User: The target is a bacterial antibiotic biosynthesis monooxygenase: MIKEIAQVEILPGQSADFLAAVNLAVAQVLATATGFVAFEVYKSVERENVFMFEIQWETLADHTIGFRESELFPKWRAIIGPYFASPPQVEHWGRAQPAAGAE

The starting binder is a nanobody, numbered sequentially along its chain: QVQLVETGGGLVQAGGSLRLSCAASGRHSSFITRAWFRQAPGTEREFVALILRSGKTYYADSVKGRFVISRDNDKNMAYLQMNSLKSEDTAIYYCGADHADYGLRGQFEGWYEYWGQGTQVTVSS

Predicted starting complex, target first:
């Protein structure tokens, strides 16, 4: 299990349209990807027009190879990319400690 | 896997012309934005021109009126016609591509996911 954390700044005044586009892109594109587990979007408390995507993948390669090199990635980027004020900052996070009774 | 390959670079006299080509190949290599950047020794990569799939273009001030960007969507090609070349145009020229329309913001190199290896352009006096 790997979490993709993406910080996304959008153009001013477009939050409602952006979130509608995100919901569409998740339902039609991201959620159909092999290894996709879950999606959440959060709004920054401190900064206007800043959001964070939390995306759970079964493996890192499911995102960085499977999704990114598939027909889905162009569709995803084309739907949400026009809202970006700057390139998203993306990192991947794993569990720091093993889950109880697992490796 | 996407590949971008630049061709058409070379040595040219000041005032001359060159035409650069950028071929895109590989799965899912149909892009919304195609762009050219350049880098001279000891400098950062700088924006030259971009063209959207719609045909809309943006140019750096330093090349306006001398350079023309174009694309052929059926052949998956982007082109840069460079006229009235000056010694300061000497650089490695890189093509870039991306799946989204960023408008004028596409002048920032950080948007581009895909890059070619570059082609050298040298303008002699």
């Amino acid at each position: 299990m790997i979490k993709e954390i993406a910080q996304v700044e959008i153009l001013p005044g477009q939050s409602a349209d952006f979130l509608a586009a995100v919901n569409l892109a998740v339902a039609q594109v991201l959620a159909t990807a092999t290894g996709f587990v879950a999606f959440e979007v959060y709004k920054s408390v401190e900064r206007e027009n800043v959001f964070m995507f939390e995306i759970q993948w079964e493996t890192l390669a499911d995102h960085t190879i499977g999704f990114r090199e598939s027909e889905l990635f162009p569709k995803w980027r084309a739907i949400i990319g026009p809202y970006f004020a700057s390139p998203p900052q993306v990192e991947h996070w794993g569990r720091a400690q093993p889950a109880a009774g697992a490796e | 896997q996407v590949q971008l390959v630049e061709t058409g670079g070379g040595l040219v006299q000041a005032g001359g012309s060159l035409r650069l080509s950028c071929a895109a190949s590989g799965r899912h290599s149909s892009f919304i934005t195609r762009a050219w950047f350049r880098q001279a020794p000891g400098t950062e990569r700088e924006f030259v021109a971009l063209i959207l799939r719609s045909g809309k273009t943006y140019y750096a001030d330093s090349v306006k009126g001398r350079f023309v960007i174009s694309r052929d969507n059926d052949k998956n090609m982007a082109y840069l016609q460079m006229n009235s070349l000056k010694s300061e145009d000497t650089a490695i020229y890189y093509c870039g591509a991306d799946h989204a329309d960023y408008g004028l913001r596409g002048q920032f190199e950080g948007w581009y996911e895909y890059w070619g290896q570059g082609t050298q352009v040298t303008v002699s006096s």

Where does it sit?

Model: On the target's helical stretch from Arg68 to Pro82, the loop from Phe84 to Pro87, and Leu11. The nanobody reaches these mainly through CDR3, with His28 contributing from CDR1. All structures and binding outcomes here are computed predictions, not laboratory measurements. Each variant is compared with the incumbent, the best design so far. Mutated residues are the binder's, and the residues they touch are the target's.

User: His99 rests against Phe73, Pro74 and Arg77. Tell me whether tyrosine in place of His99 affects binding.

Model: It seems to: predicted binding improves, and this variant becomes the incumbent. Tyr99 touches the same residues, so its larger ring probably covers this partly nonpolar patch better.

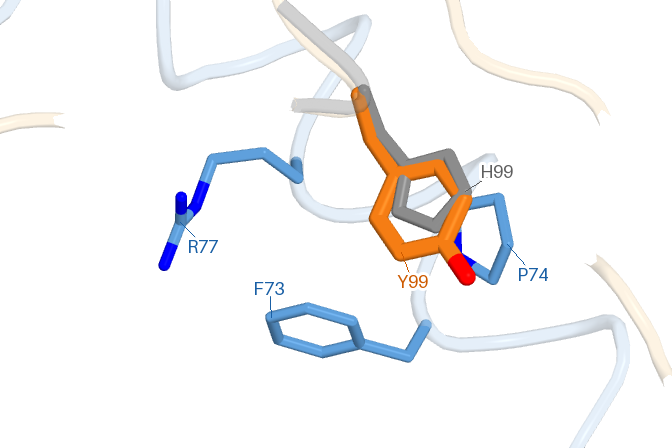
Tyrosine in place of His99 beside Phe73, Pro74 and Arg77, with the old side chain gray, the new one orange and the target blue. Dashes in these pictures mark polar contacts in a single prediction; the text follows the consensus of the predictions, so the two can differ.

User: Tyr102 hydrogen-bonds to Arg77 and touches Gly81, while Trp111 lies along Phe84 to Pro87. What happens with isoleucine in place of Tyr102 and tyrosine in place of Trp111?

Model: Predicted binding gets much weaker, with no reliable placement on the target. Branched isoleucine may fit poorly over Gly81, or tyrosine's hydroxyl may not suit the loop. Either could be responsible.

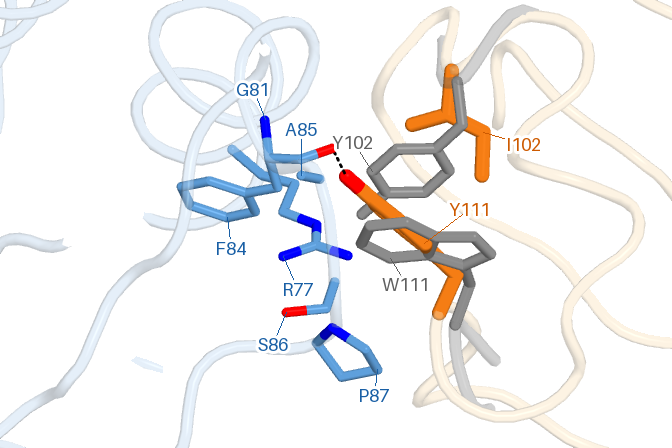
Isoleucine at 102 and tyrosine at 111, near Arg77, Gly81 and Phe84 to Pro87.

User: His28 touches Ser70 and Glu71, hydrogen-bonding to the latter's backbone. Would phenylalanine in place of His28 make the binder worse or better?

Model: Neither, by the prediction, so the incumbent stays. Phe28 loses the hydrogen bond but also reaches Glu69, which may be an even trade.

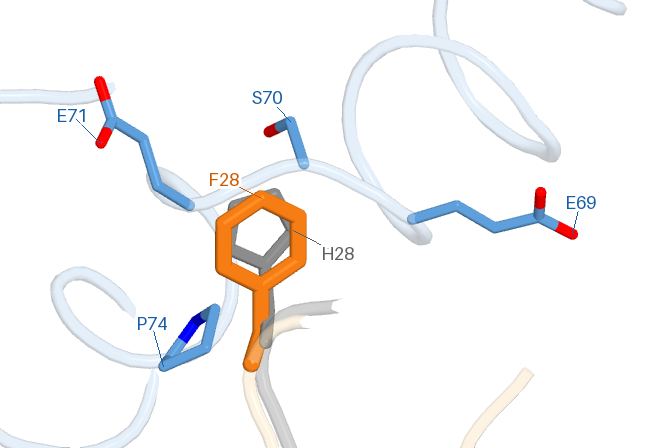
Phenylalanine at 28, near Glu69, Ser70, Glu71 and Pro74.

User: Asp98 forms a salt bridge with Arg77. Arg105 touches Leu11 and hydrogen-bonds to the backbone of Pro82 and Phe84. Characterise the outcome of arginine in place of His28, asparagine in place of Asp98, lysine in place of Tyr102 and proline in place of Arg105.

Model: Severely impaired binding is predicted, and the pose is uncertain. Asparagine cannot make the salt bridge, proline cannot donate hydrogen bonds, and lysine brings positive charge near Arg77. Any of these could contribute.

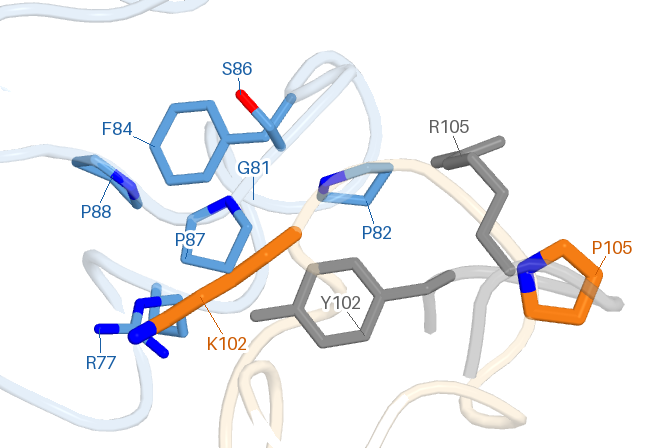
Proline at 105 and lysine at 102, overlaid on the incumbent's pose near Arg77, Gly81, Pro82 and Phe84.

User: What is the expected affinity change with phenylalanine in place of Trp111, the residue along Phe84 to Pro87?

Model: None to speak of is expected, and the incumbent stands. Phe111 loses Ala85 but keeps Phe84, Ser86 and Pro87, so a single nonpolar ring appears sufficient.

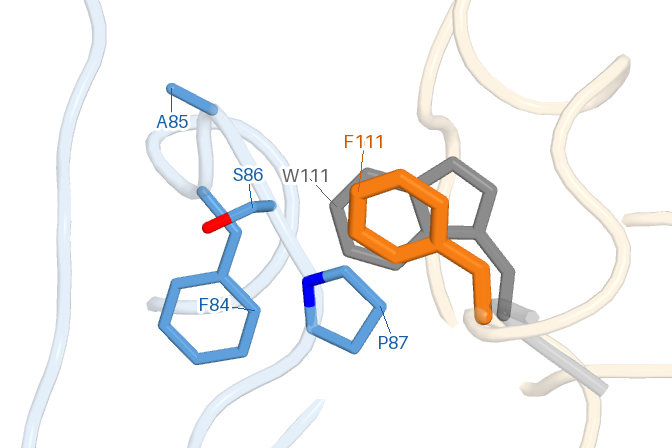
Phenylalanine at 111, beside Phe84, Ala85, Ser86 and Pro87.

User: Arg34 has no steady target contact. Tell me whether methionine in place of Arg34 affects binding, together with phenylalanine in place of each of His28, Tyr102 and Trp111.

Model: It seems to: modelled binding improves, and all four mutations carry forward. Phe28 touches Glu69 to Glu71, and Phe102 keeps Gly81 while giving up the hydrogen bond to Arg77. Phe111 covers Phe84 to Pro87, and its backbone hydrogen-bonds to Arg77. The binder's Glu113 also gains packing and a salt bridge with Arg77, while Met34 makes no steady contact. Phe28 and Phe111 were each neutral alone, so the gain may come from Met34, Phe102 or the combination.

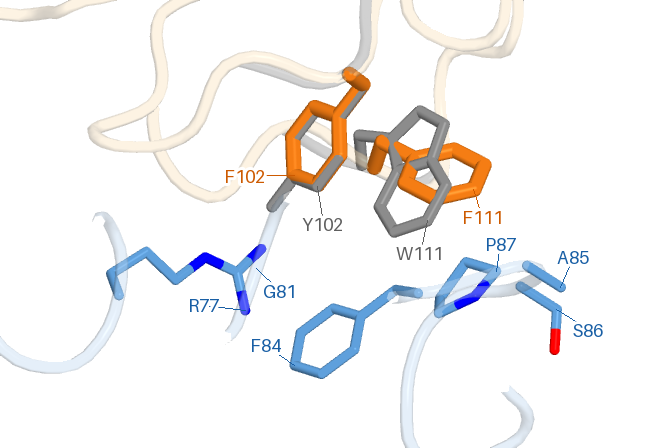
Phenylalanines at 102 and 111, near Arg77, Gly81 and Phe84 to Pro87.

User: Arg105 still meets Leu11, Pro82 and Phe84, and Gly110 grazes Pro87. What happens with tyrosine in place of Arg105 and asparagine in place of Gly110?

Model: Predicted binding falls sharply, and no dependable pose emerges. Tyrosine probably cannot reproduce arginine's hydrogen bonds to the target backbone, and CDR3 may need glycine's flexibility.

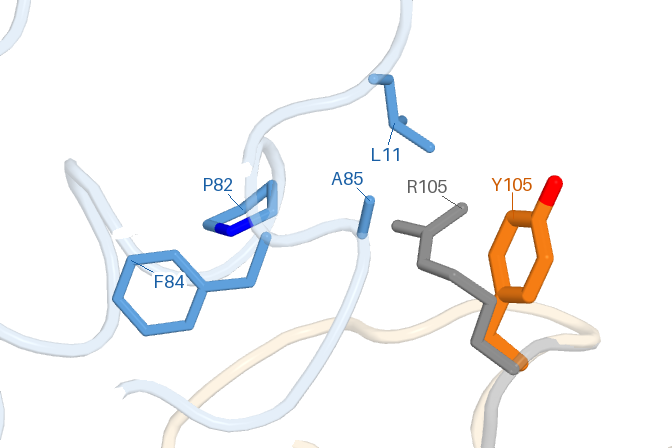
Tyrosine at 105, overlaid on the incumbent's pose near Leu11, Pro82, Phe84 and Ala85.

User: Asp101 only brushes Pro82. Would threonine in place of Asp101, with tyrosine in place of Gly110 beside Pro87, be worse or better?

Model: Far worse in the prediction, which cannot settle on a pose. Such faint contacts don't explain that, though a bulky ring replacing glycine could distort CDR3.

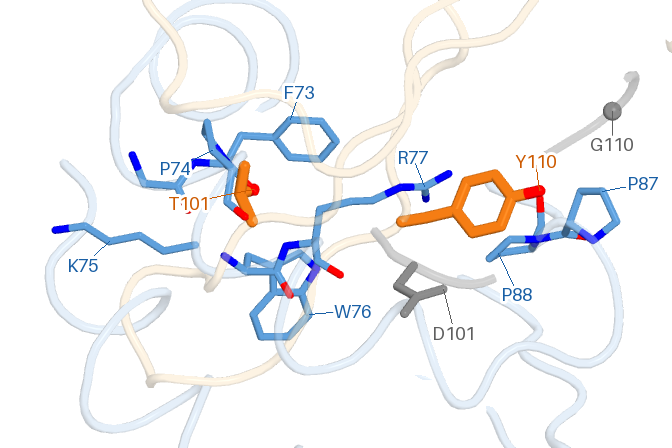
Tyrosine at 110 and threonine at 101, overlaid on the incumbent's pose near Leu72 to Arg77, Pro87 and Pro88.

User: Phe102 sits on Gly81, and Phe111 covers Phe84 to Pro87. Characterise methionine in place of Phe102 with isoleucine in place of Phe111.

Model: Computed binding is greatly impaired. Met102 only skims Arg77 and Gly81. Ile111 keeps the backbone hydrogen bond to Arg77 but packs against Ser86 alone, and a new contact from the binder's Ala100 to Pro82 doesn't compensate. Flat rings seem to cover this surface better than aliphatic side chains.

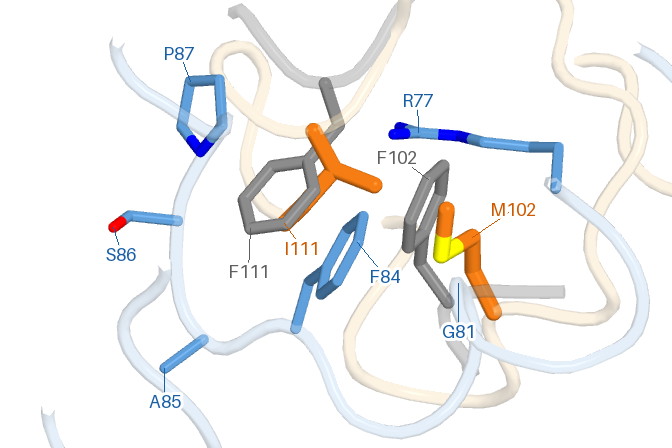
Methionine at 102 and isoleucine at 111, near Arg77, Gly81 and Phe84 to Pro87.

User: Asp98 pairs with Arg77, and Glu113 with both Arg68 and Arg77. What affinity change is expected from tyrosine in place of Asp98 and leucine in place of Glu113?

Model: A large predicted decrease, with no trustworthy pose. Both target arginines lose their acidic partners, which is the likely cause.

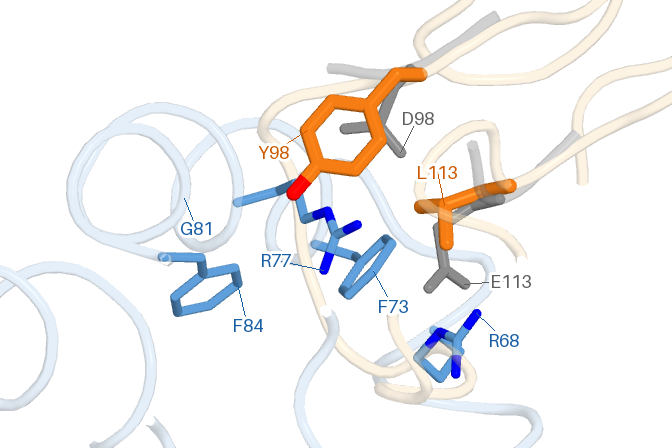
Tyrosine at 98 and leucine at 113, overlaid on the incumbent's pose near Arg68, Phe73 and Arg77.

User: Neither Gln107 nor Phe108 steadily touches the target in the incumbent. Tell me whether serine in place of Gln107 and tyrosine in place of Phe108 affect binding.

Model: They seem to: predicted binding improves, making this the incumbent. Tyr108 rests on Pro87, while Ser107 has no steady contact. Aromatic rings stack well on proline, which may explain the gain, although serine could help by shaping the loop.

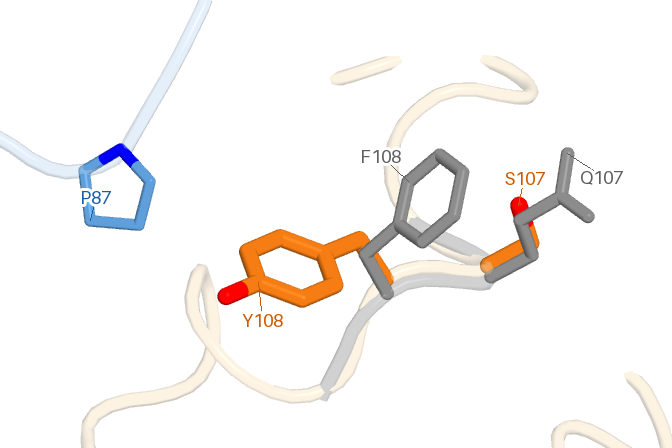
Tyrosine at 108 and serine at 107, with the target's Pro87.

User: Tyr99 lies on Phe73, Pro74 and Arg77, and Glu113 bridges the arginines. What happens with valine in place of Tyr99 and isoleucine in place of Glu113?

Model: Modelled binding gets much weaker, and the placement becomes unreliable. Valine probably covers too little of the helix, and isoleucine cannot form salt bridges.

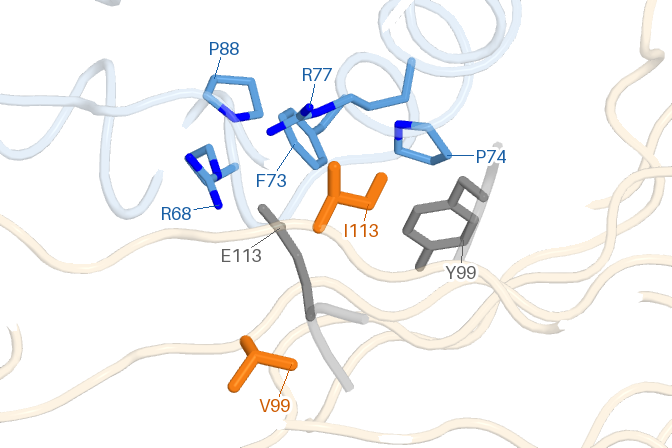
Valine at 99 and isoleucine at 113, near Arg68, Phe73, Pro74 and Arg77.

User: Tyr114 lightly touches Arg68 and Phe73. Would proline in place of Tyr114 be worse or better?

Model: Much worse, by the prediction, with no convincing pose. Those light contacts hardly account for it. The ring may support the base of CDR3, or proline may strain the backbone.

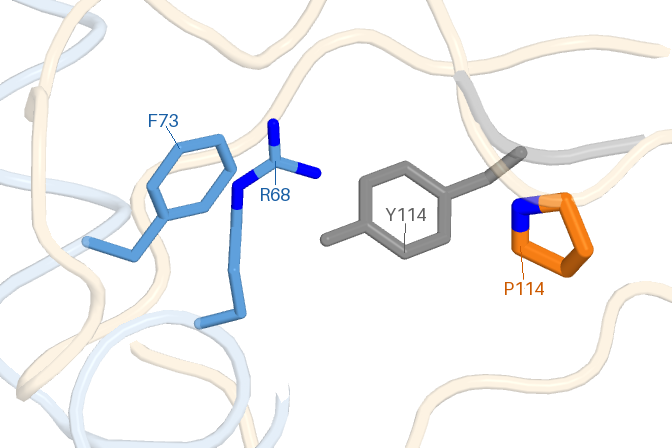
Proline at 114, overlaid on the incumbent's pose near Arg68 and Phe73.

User: Phe28 now touches Glu69 to Glu71 and Pro74, and Arg105 hydrogen-bonds to the target backbone. Characterise asparagine in place of Phe28 with tryptophan in place of Arg105.

Model: Predicted binding is badly impaired, leaving the pose unresolved. As with proline and tyrosine at 105, losing arginine's hydrogen bonds is a plausible cause, but losing the ring at 28 may also matter.

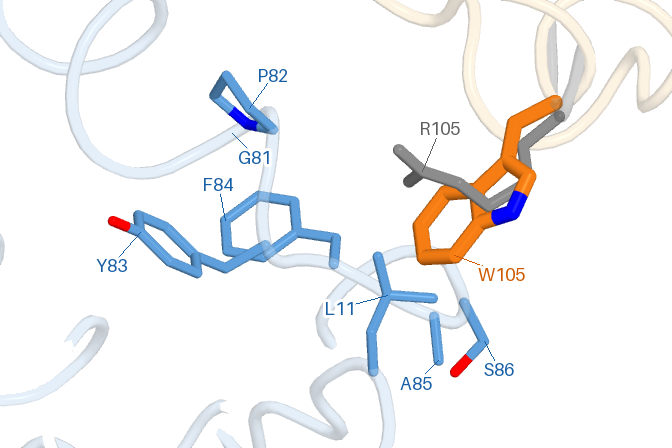
Tryptophan at 105, overlaid on the incumbent's pose near Leu11 and Gly81 to Ser86.

User: Asp101 grazes Pro82, and Tyr108 rests on Pro87. What affinity change is expected from asparagine in place of Asp101 and leucine in place of Tyr108?

Model: A steep decrease is expected, with no reliable pose. Leucine may be a poor substitute for a ring against proline, or Asp101's charge may help organise CDR3.

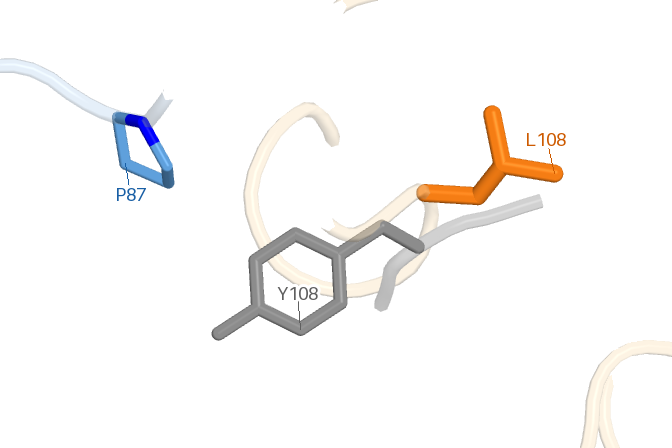
Leucine at 108, overlaid on the incumbent's pose near Pro87.

User: Ala100 packs against Arg77 and Gly81, and Gly110 skims Pro87. Tell me whether valine in place of Ala100 and alanine in place of Gly110 affect binding.

Model: They seem to: predicted binding weakens greatly. Val100 adds Pro82, Ala110 packs against Pro87, and the binder's Asp98 gains packing on Arg77. However, Tyr99 loses Arg77 and Phe102 loses Gly81, so the extra bulk may push those rings off the helix.

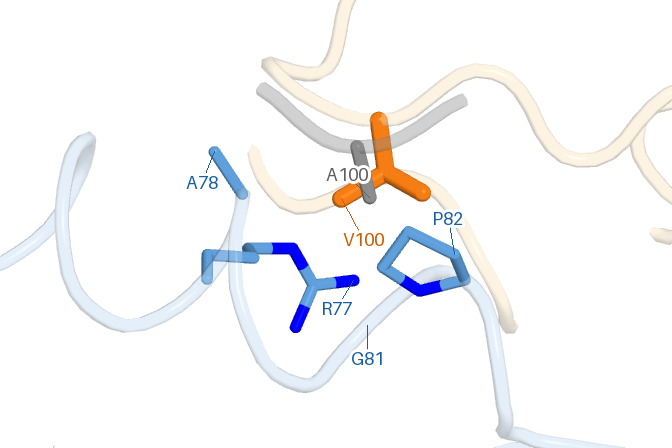
Valine at 100, beside Arg77, Ala78, Gly81 and Pro82.

User: What happens with serine in place of Tyr114, with its light contacts to Arg68 and Phe73?

Model: Computed binding gets far weaker, without a dependable pose. Since both serine and proline fare badly, losing the tyrosine itself is the likelier problem, perhaps because it supports CDR3.

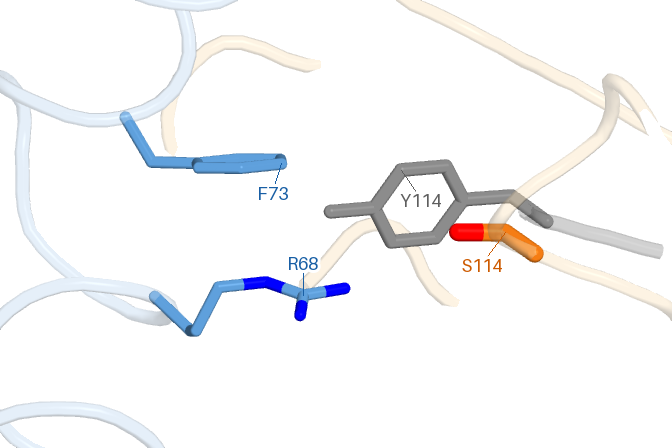
Serine at 114, near Arg68 and Phe73.

User: Phe28 and Tyr99 lie against the target, Glu113 bridges the arginines, and Phe31 has no steady contact. Would glycine in place of Phe28, lysine in place of Phe31, tryptophan in place of Tyr99 and aspartate in place of Glu113 be worse or better?

Model: Far worse in the prediction, with an uncertain pose. Glycine removes a contacting ring, tryptophan may be too large, and aspartate may be too short to reach both arginines. No one mutation can be singled out.

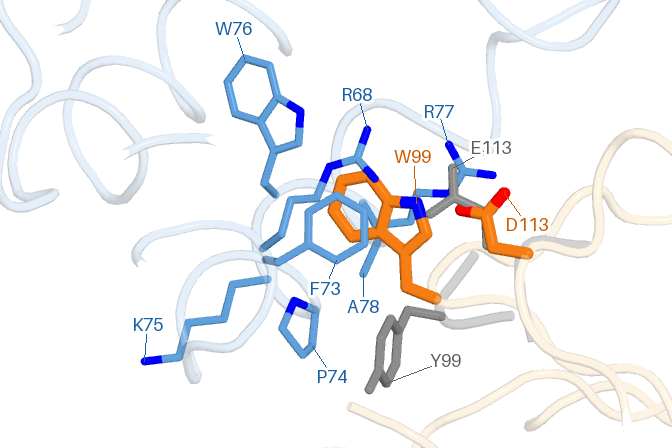
Tryptophan at 99 and aspartate at 113, overlaid on the incumbent's pose near Arg68 and Phe73 to Ala78.

User: Which design is best overall?

Model: The incumbent carrying Phe28, Met34, Tyr99, Phe102, Ser107, Tyr108 and Phe111. Its interface is modelled with confidence, and it is predicted to bind far better than the start: QVQLVETGGGLVQAGGSLRLSCAASGRFSSFITMAWFRQAPGTEREFVALILRSGKTYYADSVKGRFVISRDNDKNMAYLQMNSLKSEDTAIYYCGADYADFGLRGSYEGFYEYWGQGTQVTVSS

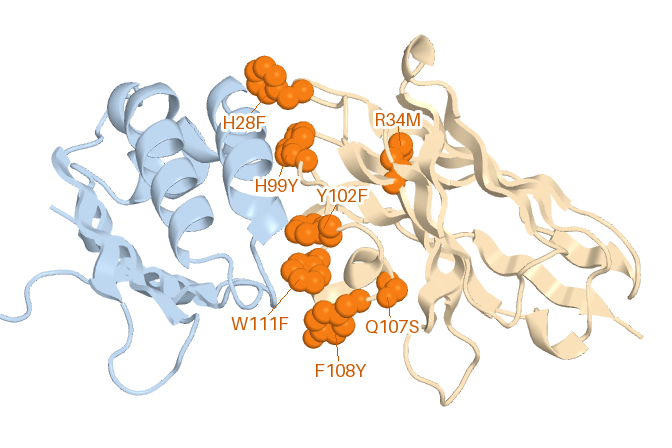
The whole final complex, with the target pale blue, the binder pale orange and the side chains that differ from the start as orange spheres.

User: What does this target want from a binder?

Model: The predictions favor acidic Asp98 and Glu113 facing the target's Arg77 and Arg68, and Arg105 hydrogen-bonding to the backbone of Pro82 and Phe84. Around these they favor aromatic rings: Tyr99 on Phe73, Pro74 and Arg77, Phe102 on Gly81, Tyr108 on Pro87, and Phe111 along Phe84 to Pro87. Histidine or phenylalanine serves at 28, and tryptophan also serves at 111.

They disfavor removing those charges, trading rings for aliphatic side chains, or enlarging Ala100 and Gly110, although that evidence comes from combined mutations. They also favor keeping Tyr114, where single mutations are very costly despite its slight contact with the target.